The target is an aminoglycoside phosphotransferase domain-containing protein from Leotiomycetes.

Target sequence: MGKGREVVDSDIIPNLHKIRALALERDDVKPFSAFIAKLIEEAPALKRLPLFFGHLDINEMNVLVRENAEVTGVIDWELSPPPQPFGVACYCIQFFAGEIIDKVFRQRPEFEAIDRGFWAGLLEDTPTEIRDSLEANWETVQTAVMIGTIFKVMSIEGDEVFVSKIRLDALPTLMRYRIPALRGSRTAYSD

Starting minibinder: MKRRSREELDAMLRERGLGTRPPPAPGRHRLRSSDIDAPDVSPLLAGVWLTEDDDGRPVLTPQLPKASPELREQIRAVADVLEEWLS

Every structure and binding outcome described here was computed, not measured.

## Variant 1: position 38

The first change was A to P at position 38, in the binder's second helix, where alanine made no lasting contact with the target. The variant ranked about level with the starting design, which remained the baseline. Proline made no contact either, which probably explains the tie.

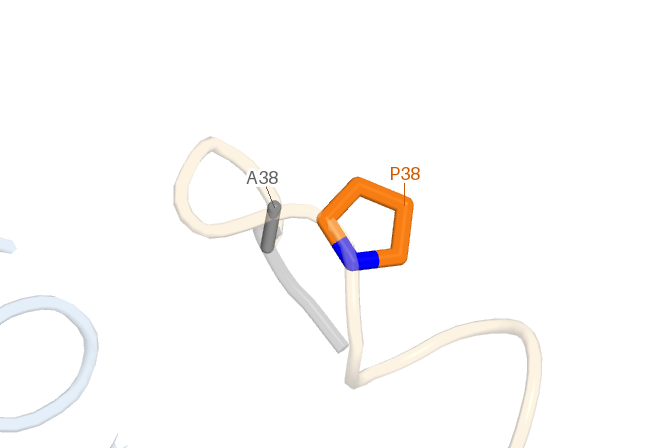
A to P at position 38, with no target residue near enough to draw; close-ups show old side chains in gray, new ones in orange and target residues in blue. Each close-up shows one of several predicted models, with close polar atoms joined by dashes; the discussion ignores those that don't recur across predictions.

## Variant 2: positions 20, 32 and 71

This variant combined T to V at position 20, R to K at 32 and L to K at 71. In the loop, T20 grazed target D76 and R32 had no partner. L71, in the third helix, lay against target T72 and G73, with a backbone hydrogen bond to T72.

It ranked lower and was dropped. V20 and K32 stayed largely unengaged, while K71 only brushed target T72 and V74. A charged side chain may suit that snug spot poorly, though it was not tested alone.

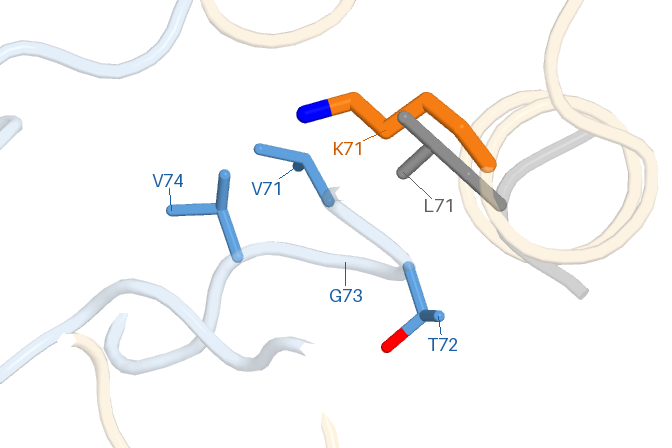
L to K at position 71, beside target V71 through V74.

## Variant 3: position 36

Next came I to W at position 36, a loop residue resting on target F96 and I114. The model found binding about as likely as before, so the baseline stayed. Tryptophan kept F96 but traded I114 for R108, and binder S33 lost its hydrogen bond to that arginine. The extra bulk apparently just rearranged contacts.

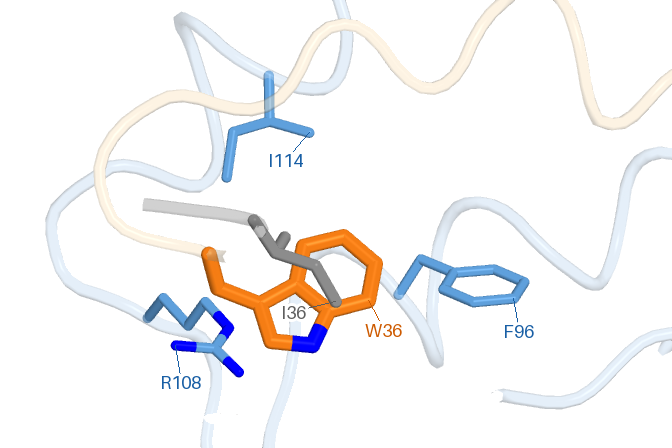
I to W at position 36, with target F96, R108 and I114.

## Variant 4: positions 13 and 37

The changes were L to F at position 13, in the first helix, and D to E at 37, in a loop. L13 touched target L79, and D37 skimmed target R108 and E110. The ranking hardly moved, and neither was kept. F13 reached target F53 and W77 instead of L79, plausibly an even hydrophobic exchange, while E37 remained peripheral.

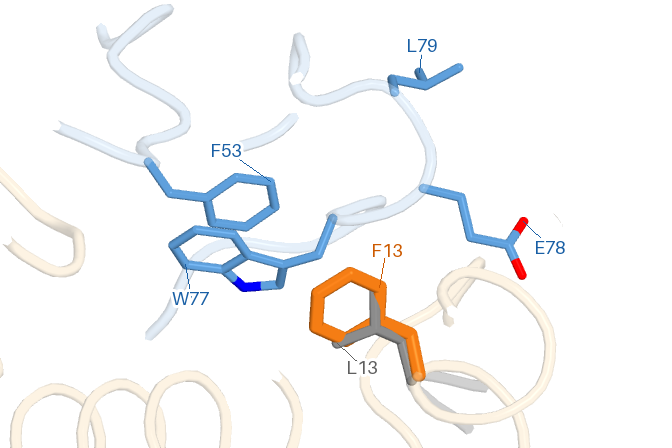
L to F at position 13, with target F53, W77, E78 and L79.

## Variant 5: positions 29 and 33

Two loop residues changed: H to R at position 29 and S to R at 33. H29 touched target V65 and E67, with a backbone hydrogen bond to V65. S33 hydrogen-bonded to target R108.

By the model, this variant was more likely to bind, and it became the baseline. R29 kept the V65 contacts and formed a salt bridge with E67. R33 paired with target E60 and hydrogen-bonded to the backbone of target F95, F96 and G98. Long, positive side chains seem to suit this acidic surface, although the credit cannot be divided between them.

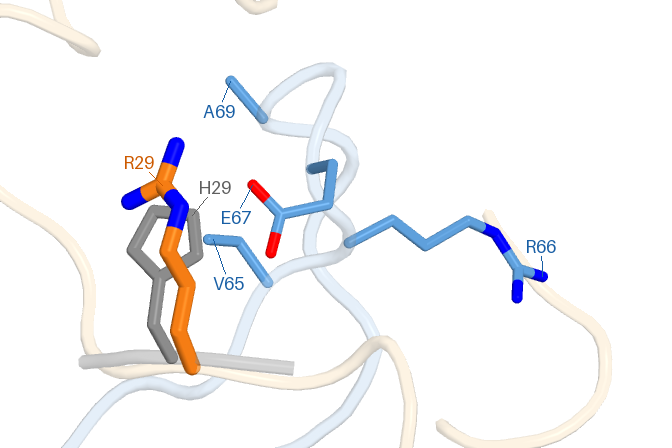
H to R at position 29, with target V65, R66, E67 and A69.

## Variant 6: positions 48 and 63

Here the changes were V to Y at position 48 and Q to Y at 63. V48, in the first strand, paired backbones with target F53. Q63, in a loop, touched target D125 and hydrogen-bonded to target T126 and the L122 backbone.

The variant ranked far lower and was discarded. Y48 kept the pairing and leaned on target F53 and W77, while Y63 met target F52, L122 and D125 but lost the hydrogen bonds. Binder L13, P43 and L50 all lost contacts, suggesting that one or both rings crowded the interface.

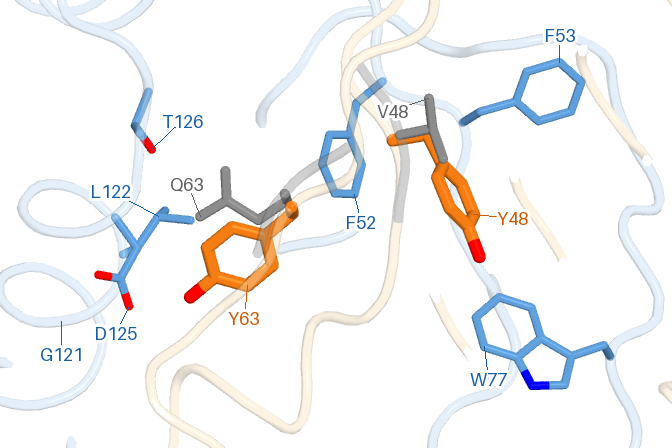
V to Y at position 48 and Q to Y at 63, with target F52, F53, W77, L122 and D125.

## Variant 7: positions 3, 40 and 49

This set was R to F at position 3, D to N at 40 and W to F at 49. R3, near the N-terminus, had no regular partner, and helical D40 grazed target G117 and G121. W49, in the first strand, sat among target P50, F52, F86, T126, P127 and I130.

The variant ranked higher, and all three changes entered the baseline. F3 settled against target K3 and P83, N40 brushed target A69 and V71, and F49 kept the tryptophan's partners except P127. The added nonpolar contact, the removed charge or the smaller ring could each have helped.

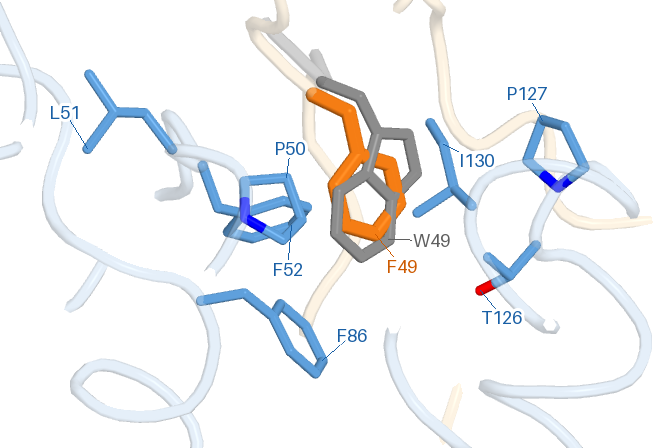
W to F at position 49, with target P50, F52, F86, T126, P127 and I130.

## Variant 8: positions 6 and 71

Two helical residues changed: R to L at position 6 and L to F at 71. R6 hydrogen-bonded to the backbone of target E78 and S80, while L71 touched target G73 and bonded to the T72 backbone. Predicted binding was essentially unchanged, and the baseline stood. L6 touched target P82, and F71 spread across target V71 through V74. The added packing may have offset the lost hydrogen bonds.

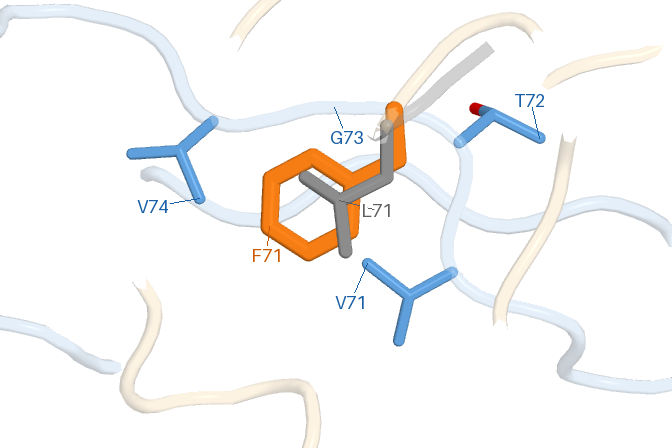
L to F at position 71, against target V71 through V74.

## Variant 9: positions 21 and 63

The changes, both in loops, were R to K at position 21 and Q to L at 63. R21 had only marginal contact with target I75. Q63 touched target D125 and hydrogen-bonded to the L122 backbone.

The model rated this variant more likely to bind, making it the new baseline. K21 lay along target I75 and formed a salt bridge with D76, and L63 nestled against target F52, L122 and D125. Tyrosine had reached those same residues, so any benefit from leucine probably depended on its size as well as its hydrophobicity. Lysine might also account for the gain.

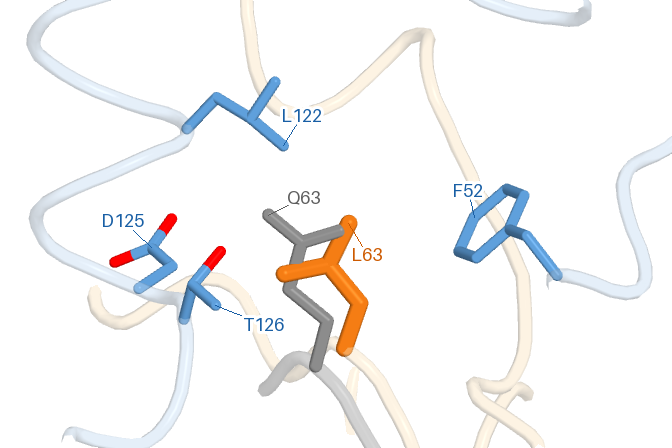
Q to L at position 63, with target F52, L122, D125 and T126.

## Variant 10: positions 37, 47 and 67

This variant carried D to E at position 37, G to R at 47 and A to R at 67. Loop residues D37 and A67 skimmed target I114 and E70, respectively. G47, in the first strand, lay close to target F52, F53, G54 and W77.

Binding was much less likely by the model, and the changes were dropped. E37 stayed marginal and R67 found no partner. R47 reached target F52 and L122 and made a salt bridge with D125, but binder L45 lost target F86 and A89. Arginine in a glycine's space probably dislodged that hydrophobic anchor, though the change was not isolated.

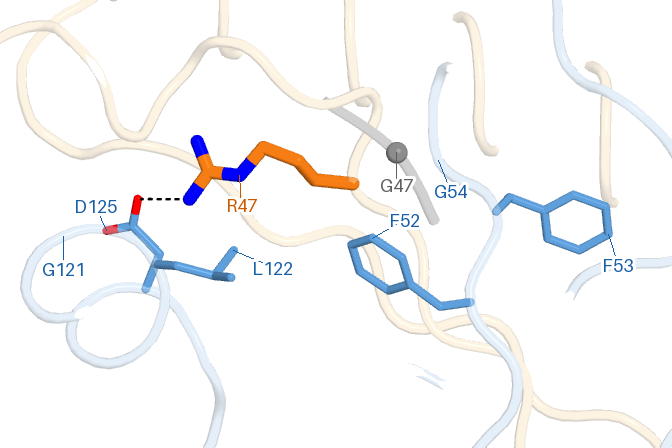
G to R at position 47, with target F52, F53, G54, L122 and D125.

## Variant 11: position 22

The only change was P to T at position 22, where the loop rested on target I75. It ranked about the same and was not kept. Threonine made only glancing contact with I75, so proline's packing there seemed dispensable.

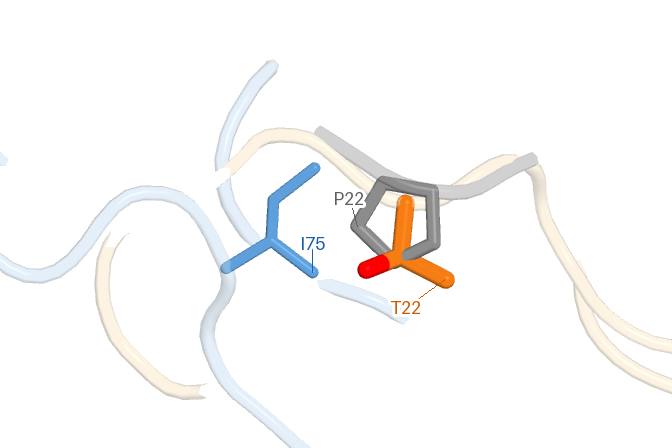
P to T at position 22, beside target I75.

## Variant 12: positions 1, 6 and 35

The changes were M to K at position 1, R to Y at 6 and D to Y at 35. M1 touched target K3, helical R6 touched target P81, and loop residue D35 touched target A69.

This combination ranked lower, leaving the baseline in place. K1 lost contact, perhaps repelled by the target's lysine. Y35 added target V65, and Y6 moved onto target S80, P82 and P83. Binder F3 lost those same prolines, so the two rings may have competed for one surface.

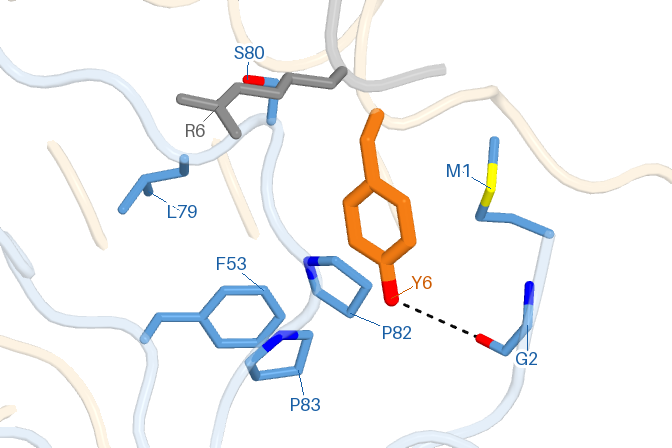
R to Y at position 6, with target S80, P82 and P83.

## Variant 13: positions 33, 52 and 70

Next were R to K at position 33, E to Q at 52 and E to K at 70. R33 paired with target E60 and bonded to the backbone of target F95 and G98. Strand residue E52 grazed target G2 and K3, and helical E70 formed a salt bridge with target R66.

The ranking held steady, as did the baseline. K33 reproduced the arginine's bonds, Q52 stayed marginal, and K70 touched target T72 without the salt bridge. Either positive residue seemed workable at 33.

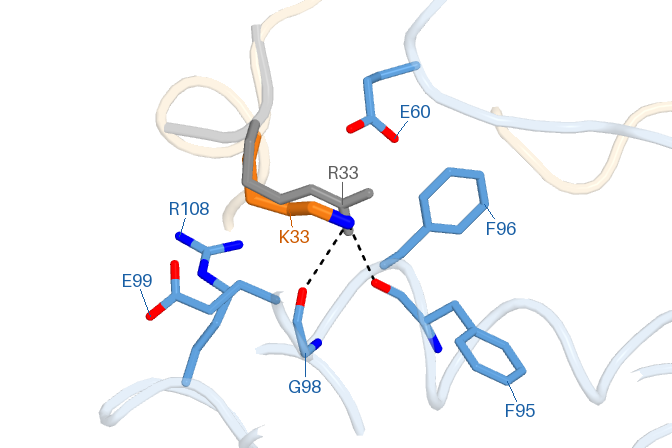
R to K at position 33, with target E60, F95, G98 and R108.

## Variant 14: positions 41 and 63

The changes were V to A at position 41 and L to V at 63. V41, in the second helix, contacted target F96, I114 and F118, and L63 contacted target F52, L122 and D125. The variant was less likely to bind, by the model, and was set aside. A41 retained only F118, and V63 only D125. The shorter side chains probably left hydrophobic surface underfilled at one or both sites.

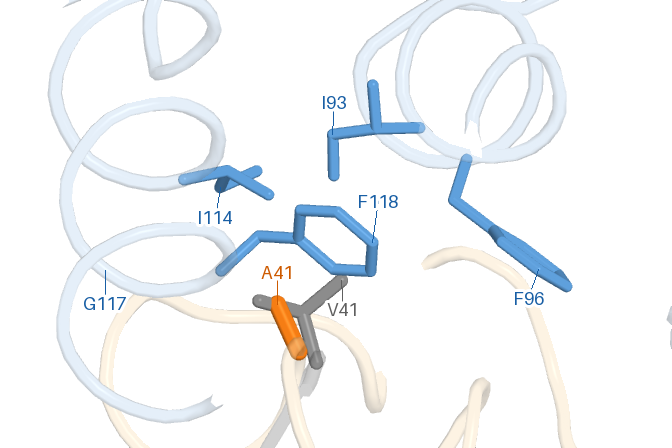
V to A at position 41, with target F96, I114 and F118.

## Variant 15: position 28

The change was R to Q at position 28, a loop residue that lay against target T72 and hydrogen-bonded to its side chain and backbone. This variant ranked higher and was kept. Q28 retained the side-chain bond and settled against target L64, while binder L63 and L71 gained target T126 and V74, respectively. A shorter, neutral residue may fit better here, although the contacts do not fully explain the gain.

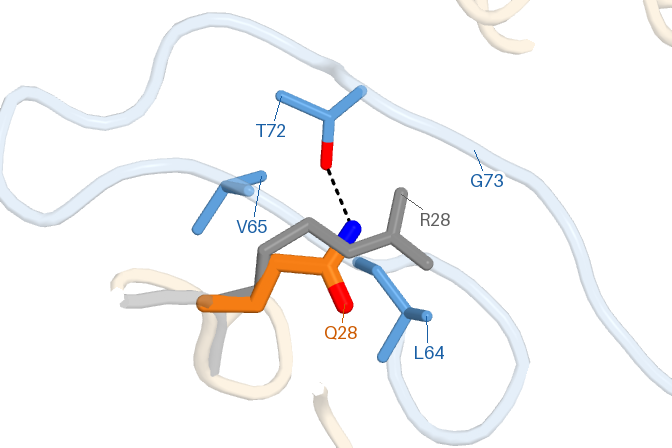
R to Q at position 28, with target L64, V65, T72 and G73.

## What the predictions favor

Variant 15 was the best overall. It carried the changes from variants 5, 7 and 9, ranked far higher than the start and had a confidently predicted interface.

Final minibinder: MKFRSREELDAMLRERGLGTKPPPAPGQRRLRRSDIDAPNVSPLLAGVFLTEDDDGRPVLTPLLPKASPELREQIRAVADVLEEWLS

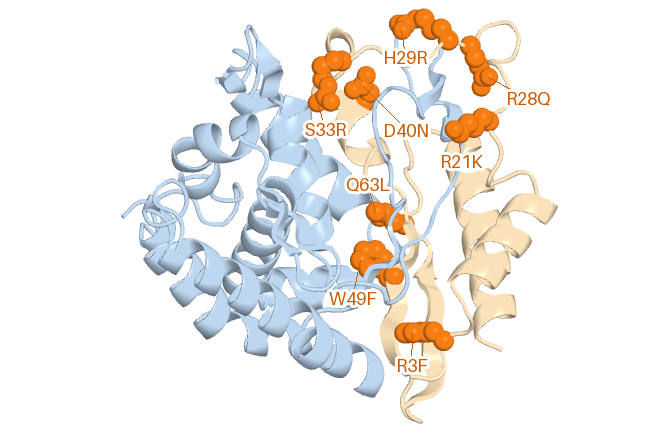
The final complex, with the target pale blue, the binder pale orange and side chains that differ from the start as orange spheres.

The predictions favor a well-fitted hydrophobic center. Binder V41, L44, L45 and L63 covered the target surface around F52, F96, F118 and L122, and an aromatic residue at 49 sat against target P50, F52 and F86. Binder V48 and L50 paired backbones with target F53 and L51, and binder R29 and L31 did likewise with target V65 and V63.

Around that center, the favored designs had positive side chains at 21, 29 and 33, facing target D76, E67 and E60. They also had phenylalanine at 3, leucine or phenylalanine at 71, and glutamine at 28, the only gain traced to a single change.

The things to avoid were all seen in combinations, so each is tentative: arginine at 47, tyrosines at 48 and 63, smaller residues at 41 and 63, lysine at 1 or 71, and a ring at 6 competing with F3. Added contacts did not pay off in the model when neighboring residues lost their hold.